A tryptophan in a loop near the end of the chain is the landmark of this site on the cysteine-rich CPCC domain-containing protein from Actinomycetes. The site also holds other aromatic rings, a glycine-rich loop and charges of both signs. All structures and outcomes described here were computed rather than measured, and real binding may differ.

Target sequence: MDVGEPSYPCPCCGHLVFGEPPGSFEICDVCFWEDDPIQLRWPDWSGGANRPSLIDAQRAYADLGAIEPRFVRMVRAATLSEPVDAGWRPLDPAVDRFEPWSVRSAPWPEDRTTLYWWRPTYWRRS

Starting minibinder, 63 residues: DIDKEELPYYMESVRKNPYFREFFNKELLKELKKIENPEDFYEKSKEIYKKWKKYAKEKGIPQ

Modelled complex:
Amino acid sequence: MDVGEPSYPCPCCGHLVFGEPPGSFEICDVCFWEDDPIQLRWPDWSGGANRPSLIDAQRAYADLGAIEPRFVRMVRAATLSEPVDAGWRPLDPAVDRFEPWSVRSAPWPEDRTTLYWWRPTYWRRS
Amino acid sequence: DIDKEELPYYMESVRKNPYFREFFNKELLKELKKIENPEDFYEKSKEIYKKWKKYAKEKGIPQ
């Protein structure tokens, strides 16, 4: 993990660990989430680069320290240069109105960081 | 056709082979605008895997 560059958050653990906006397919060293933009846009879908959905991965991270039991020994704690993104919180399906994956969808946002549900710039807010 | 039950095997290949991972990710991002729901991922994965087999053979990359 490089230090000193602007980093992008891992949506599973919140830490600023990625070097690119959503779609880098980098693997977070802290929780082992792979940056699949499809699973960020549709966070209840389990068929992408990660076996669990983002929602399930967040629960596993909170419980185990990684997105799946098999990765617990492959992760590490975040460093001081990898803080949690401002305002980050786990996705809450009762409050966060993410796009349903079973309907015809809007065009992809040009700025994929608007997929970050915890930020005021979230694309499905007002 | 990749069915949903076989998809984990293709994704495991993405994680294990850095050349395939880089190729797959670049190809998927080119097609991202065409993914209108997550089920489109399965069809795109099949297309990318076919392209990968040709690319790896032409470049002499072990599979």

That tryptophan, target W108, met the binder's L32 in helix 2 and the backbone of I35 in the following loop. In binder helix 1, E12 formed salt bridges with target R51 and R70, and R15 formed one with target E34. Binder N25 and L28 in helix 2 rested on target F25. In helix 3, binder P38 sat against target W42, W45 and W101, and binder F41 against target I38, W45 and G48. Each candidate below made swaps in the binder and was compared with the running best, initially this design.

The first candidate, L32F with Y42F, ranked far lower. Binder L32 had fitted against target P37, W108 and R112, while Y42 had no consistent partner. The variant could not be placed reliably on the target. A rigid ring may have suited the leucine's niche poorly, but the two swaps were not separated.

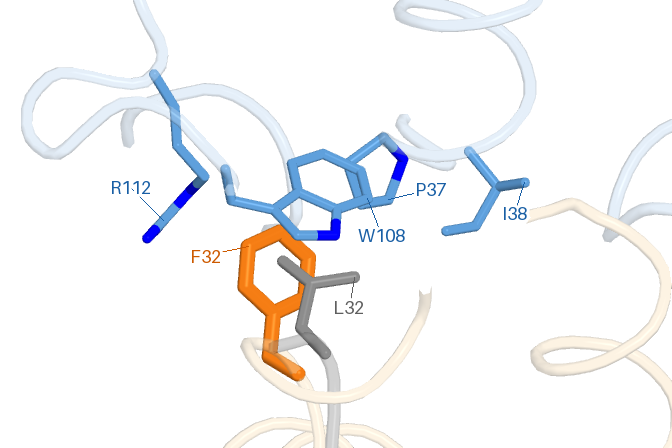
L32F is shown near target P37, W108 and R112, with the old side chain gray, the new one orange and target residues blue. Only one of the repeated predictions is pictured each time, with dashes for its possible hydrogen bonds; the text counts only contacts that most of the models share.

Combining K33I, F41P and Y42R was predicted to diminish binding greatly. Binder K33 had only grazed target W108, but F41 had covered target I38, W45 and G48. Again no dependable pose emerged. Proline removes that ring and lacks the backbone NH that a helix uses, making it a plausible suspect among the three.

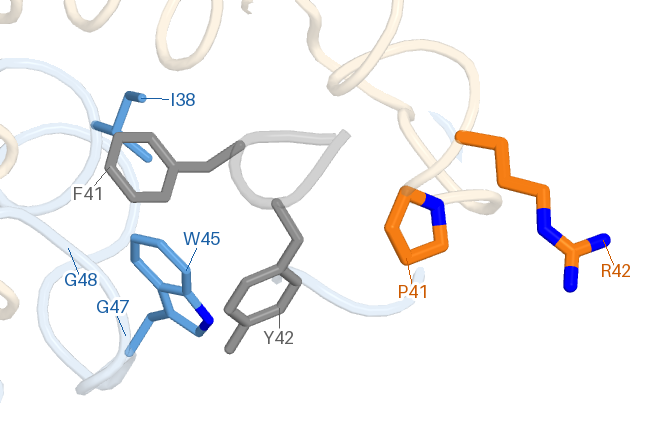
F41P and Y42R are laid onto the earlier design's pose beside target I38, W45, G47 and G48.

P8R with E36L ranked higher and became the running best. In helix 1, P8 had made no lasting contact, whereas R8 lay against target R51 despite their like charges. In the binder loop, L36 gave up the salt bridge to target R104 but hydrogen-bonded to target S105, backbone to backbone. Arginines can stack their flat ends, which may have helped, though either swap could have supplied the gain.

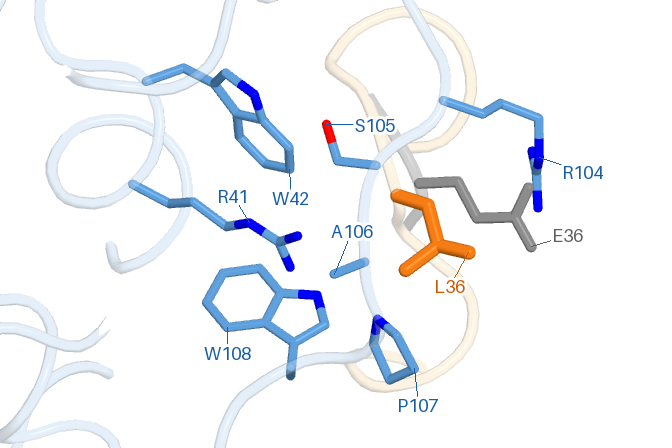
E36L is shown with target W42, R104, S105 and W108.

M11L with L36K ranked far lower. Binder M11 had rested on target G48, where leucine found no steady hold, and the backbone bond at binder position 36 moved from target S105 to W108. The whole binder shifted, taking its N25 off target F25 and its L32 off target W108. New bonds from binder R8 to the target's glycine-rich loop apparently did not compensate.

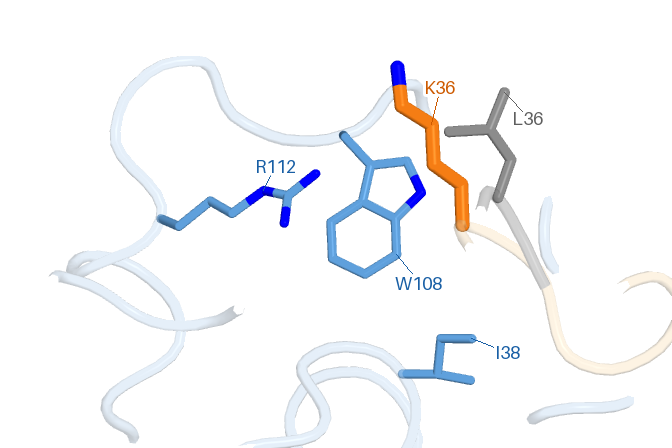
L36K is shown near target I38, W108 and R112, with the old binder laid onto the new pose.

On its own, N37T was predicted to diminish binding. This binder loop residue had brushed target W42, W101, V103 and R104, and threonine still brushed all but W42. Such faint contacts do not explain the result.

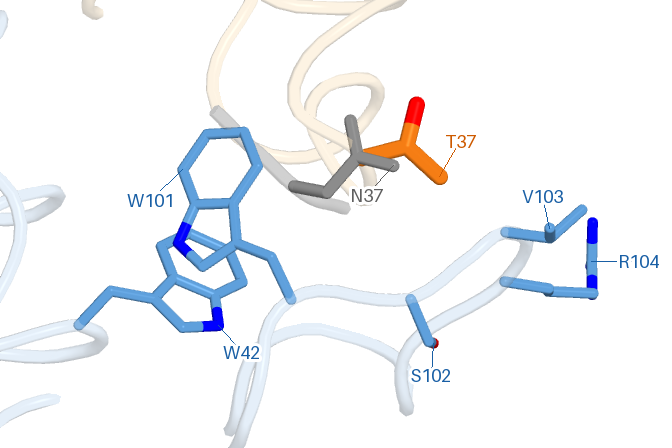
N37T is shown beside target W42, W101, V103 and R104.

The pairing of L36F and F41R ranked far lower. The binder settled differently, with its F36 against target P37, W108 and R112, where its L32 had originally sat. The new arginine formed a salt bridge with target D36 and touched target F25 and I38, but the old ring's contact with target W45 was gone. Attractive new contacts can evidently accompany a poorer overall arrangement.

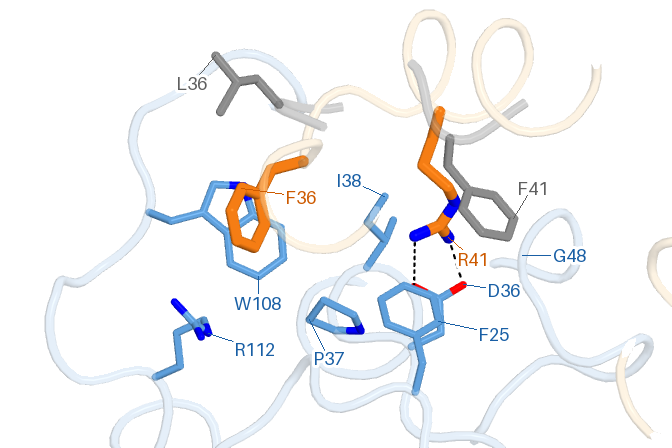
L36F and F41R are shown near target F25, D36, I38 and W108, with the old binder laid onto the new pose.

L36P alone was predicted to diminish binding sharply. Binder L36 had shared a main-chain hydrogen bond with target S105, and the proline variant had no trustworthy placement. Proline cannot donate a backbone hydrogen bond and restricts how a loop bends, and either property could have spoiled the fit.

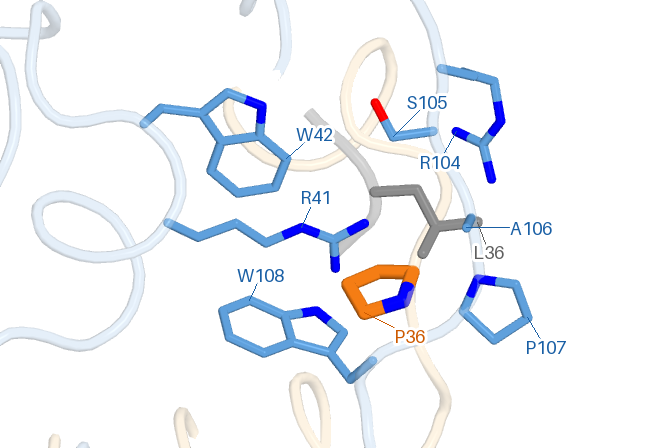
L36P is laid onto the earlier design's pose near target R104, S105 and W108.

The single swap L36K ranked far lower. A backbone bond to target S105 survived, but binder M11 left target G48 while binder R8 gained contact with target G47. Lysine put a positive charge where glutamate had once paired with target R104, so repulsion is a reasonable inference.

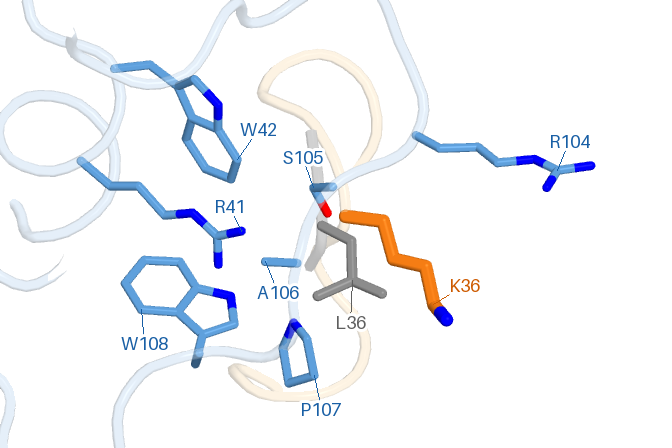
L36K is shown with target R41, R104, S105 and W108.

With L36E and N37S, the candidate ranked far lower. Binder E36 kept a backbone bond to target S105 without recovering its original salt bridge, and S37 only skimmed target W42 and W101. Binder D40 also lost its salt bridge to target R104. Reduced contact with that arginine may have mattered.

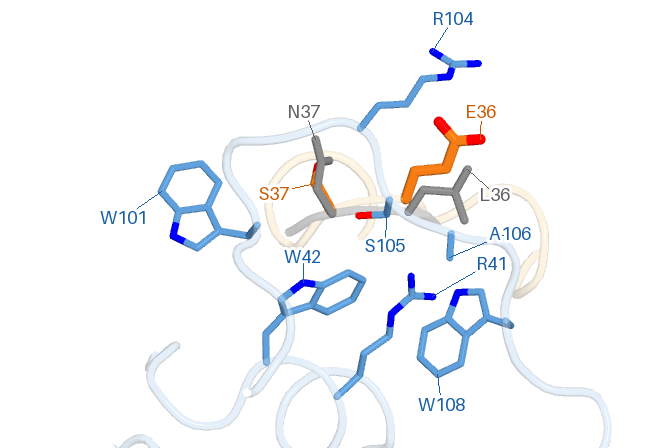
L36E and N37S are shown near target W42, W101, R104 and S105.

Together, M11D, L29N and L36Q were predicted to diminish binding greatly. Binder D11 lost methionine's contact with target G48, N29 grazed target R112 instead of G23, and Q36 kept a backbone bond to target S105. The pose moved, breaking the salt bridges from binder E12 to target R51 and from binder R21 to target E34. No one swap could be blamed.

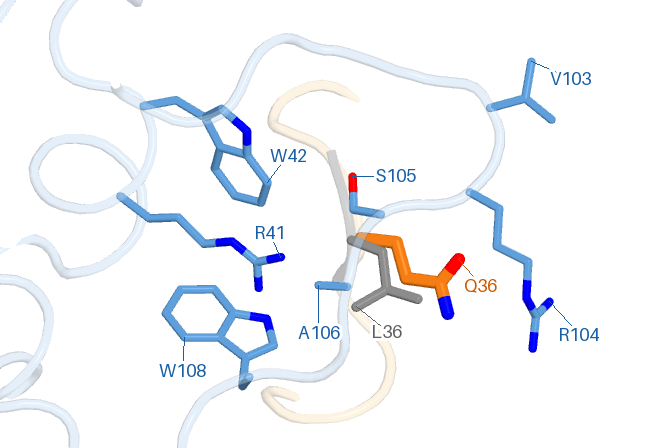
L36Q is shown beside target W42, R104, S105 and W108.

The combination of N25K, L36E and N37Y ranked far higher, and all three were carried forward. Binder N25 had simply leaned on target F25, whereas K25 lay along target S24 and F25 and formed a salt bridge with target E20. Lysine suits such a spot, offering a hydrocarbon stem to the ring and a charged tip to the acid. Binder E36 kept a backbone bond to target S105, Y37 settled against target R104, and R15 gained hydrogen bonds to target N50 and the F32 backbone. Since L36E had also appeared in a much poorer candidate, its companions probably mattered, but neither was isolated.

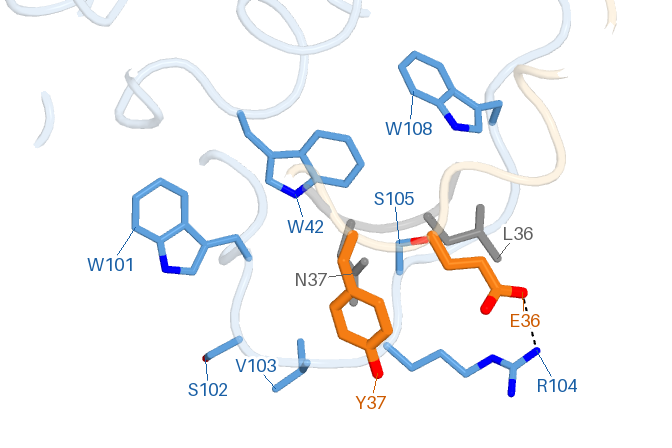
L36E and N37Y are shown with target W42, W101, R104 and S105.

R8S, L28I and Y42L together ranked lower. Binder S8 hydrogen-bonded to target R51 but lost arginine's bond to the target G48 backbone. Binder I28 kept target F25 but not P37, and L42 lost the contacts that tyrosine had by then made with target W45 and G47. Each swap surrendered something, so the cost may have been shared.

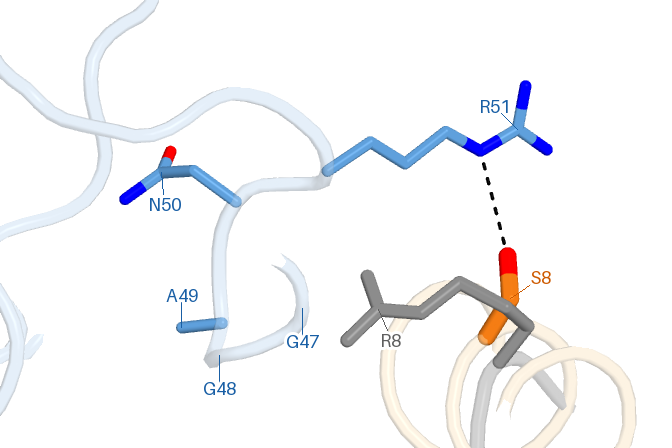
R8S is shown beside target G47, G48, A49, N50 and R51.

R15W by itself was predicted to diminish binding steeply. Binder R15 had joined a salt bridge to target E34 with hydrogen bonds to target N50 and the F32 backbone, while lying against target I27 and F71. Tryptophan touched target F25 and hydrogen-bonded to E34, but a neutral ring with a single donor apparently could not replace that network. Binder R8 and M11 also lost contacts with the target's glycine-rich loop.

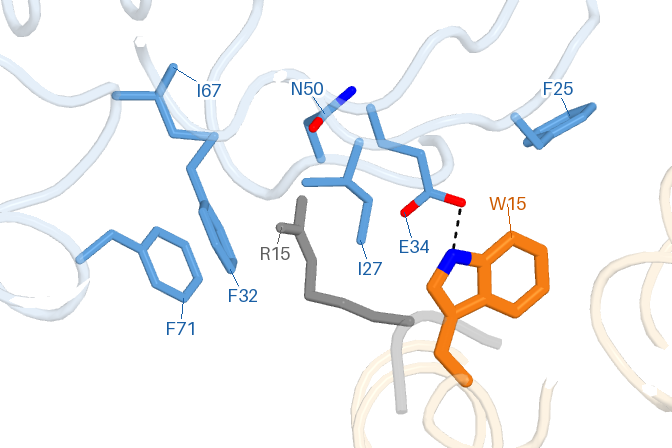
R15W is shown among target F25, I27, F32, E34, N50 and F71.

The F41A candidate ranked far lower. The binder's phenylalanine had spanned target I38, W45 and G48, whereas alanine reached only I38, and binder M11 came off target G48 as well. This lone swap suggests that the hydrophobic patch needs a large side chain to cover it.

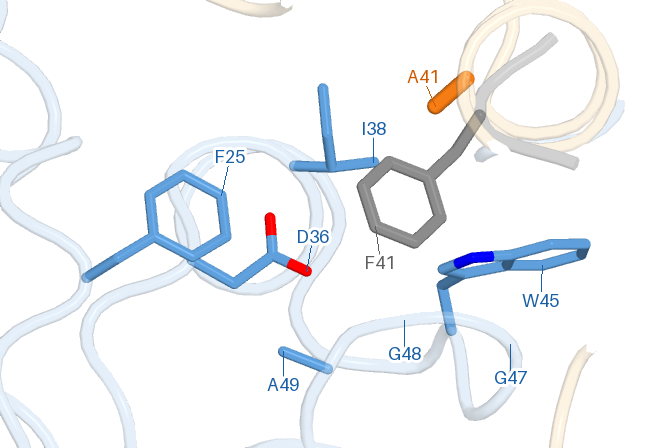
F41A is shown near target I38, W45 and G48.

Y37T was predicted to boost binding and entered the running best. Binder Y37 had pressed on target R104, while threonine only brushed target W42 and W101. Elsewhere, binder L7 gained contact with target W45, although I35 and F41 lost some packing. The contacts offer no clear explanation. Threonine had earlier ranked below asparagine, but here it replaced a different residue in a different background.

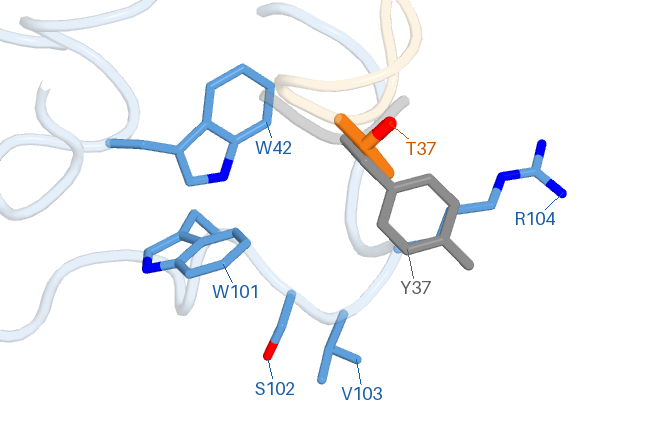
Y37T is shown with target W42, W101 and R104.

A candidate carrying R15H, F24W and L32W ranked far lower. Binder H15 hydrogen-bonded to target E34 and the A49 backbone, but lacked arginine's salt bridge and its bonds to target F32 and N50. Binder W24 scarcely reached target F25, which F24 had lain against, while W32 preserved leucine's contacts. The losses at positions 15 and 24 seem the likelier causes.

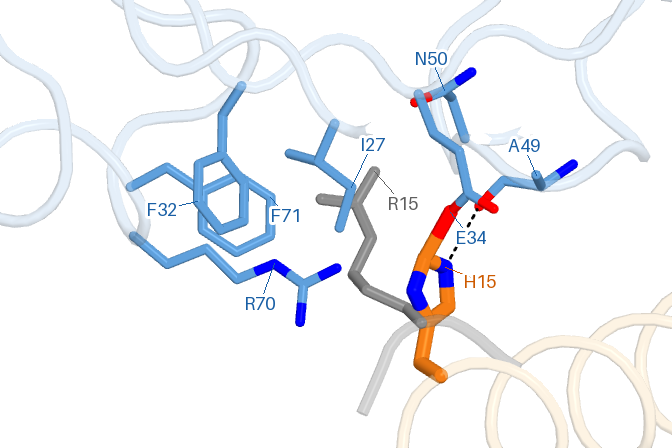
R15H is shown among target I27, F32, E34, A49 and N50.

Taken alone, M11L was predicted to diminish binding greatly. Binder M11 had lain across target G48 and A49, and leucine hardly touched G48. Small residues leave their backbone exposed, and methionine's long, flexible chain probably followed that surface better than a shorter, branched one. Binder L7 also lost target W45.

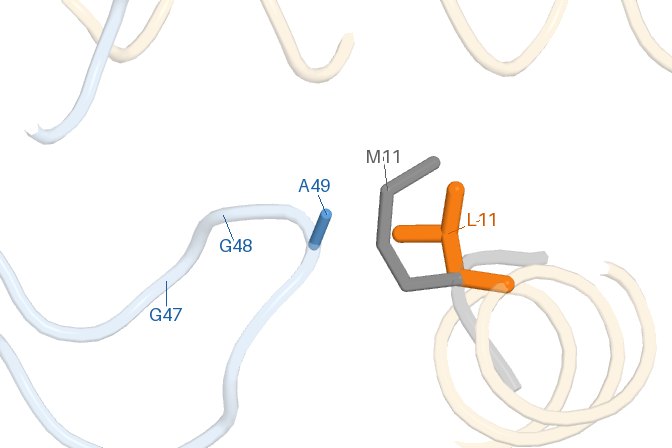
M11L is shown beside target G47, G48 and A49.

L7Q, E12W and F41M in combination ranked far lower. Binder Q7 and M41 both lost their predecessors' contact with target W45, and W12 traded salt bridges with target R51 and R70 for packing on target F32 and F71. The binder shifted, pulling its M11 off the target's glycine-rich loop. The added aromatic contact seemingly could not repay these combined losses.

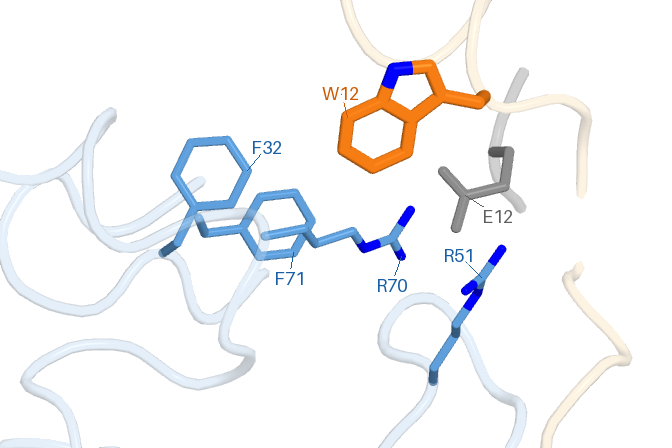
E12W is shown with target F32, R51, R70 and F71.

K25T with I35W was predicted to diminish binding severely. Binder T25 kept none of lysine's contacts with target E20, S24 and F25. Binder I35 had bonded through its backbone to target W108, but W35 lay on target F25 in a rearranged pose. Either the lost reach or the added bulk could have prompted the move.

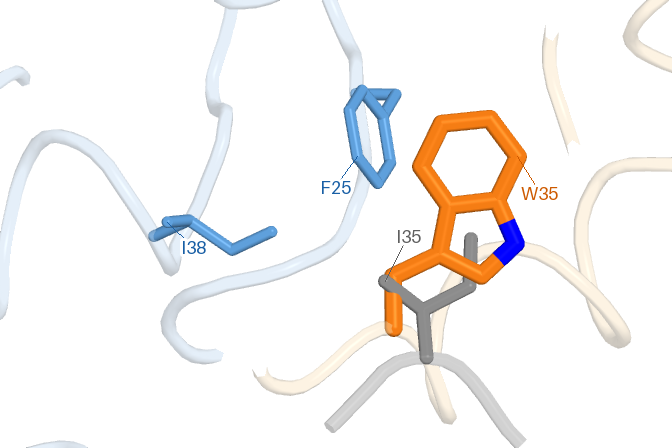
I35W is shown near target F25 and I38, with the old binder laid onto the new pose.

The best design overall was the one produced by Y37T. It ranked far higher than the start, and its interface was predicted with confidence. Its net swaps were P8R, N25K and N37T, with position 36 back at glutamate and again paired with target R104.

Final sequence: DIDKEELRYYMESVRKNPYFREFFKKELLKELKKIETPEDFYEKSKEIYKKWKKYAKEKGIPQ

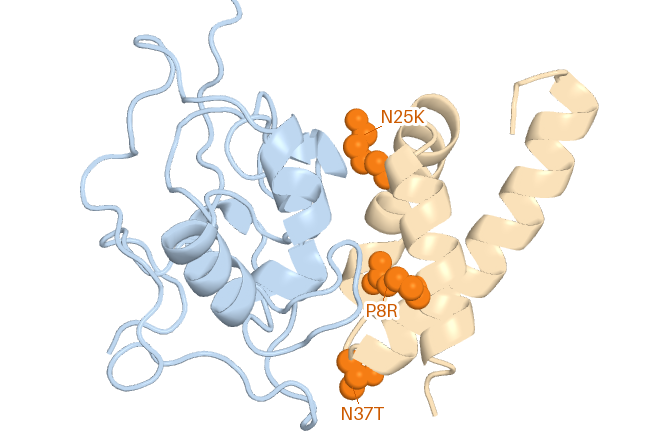
The final complex is shown with the target pale blue, the binder pale orange and side chains that differ from the start as orange spheres.

For this target, the predictions favored long side chains on binder helix 1: arginine at 8 and methionine at 11 along the target's G47 to R51 loop, glutamate at 12 for target R51 and R70, and arginine at 15 for target E34, N50 and the F32 backbone. On helix 2 they favored F24 and L28 against target F25, lysine at 25 reaching target E20, and leucine at 32 beside target W108. The preferred binder loop offered its backbone to target W108 and glutamate at 36 to target R104, although the choices at 36 and 37 depended on context. On helix 3, binder P38 met the target's tryptophan cluster and F41 covered target I38 and W45.

Single swaps gave the firmest support to binder M11, R15 and F41. The predictions argued against leucine at 11, a ring in place of arginine at 15, a small residue at 41, and proline or lysine at 36. They also disfavored every candidate that shifted the binder's pose, whatever new contacts it gained.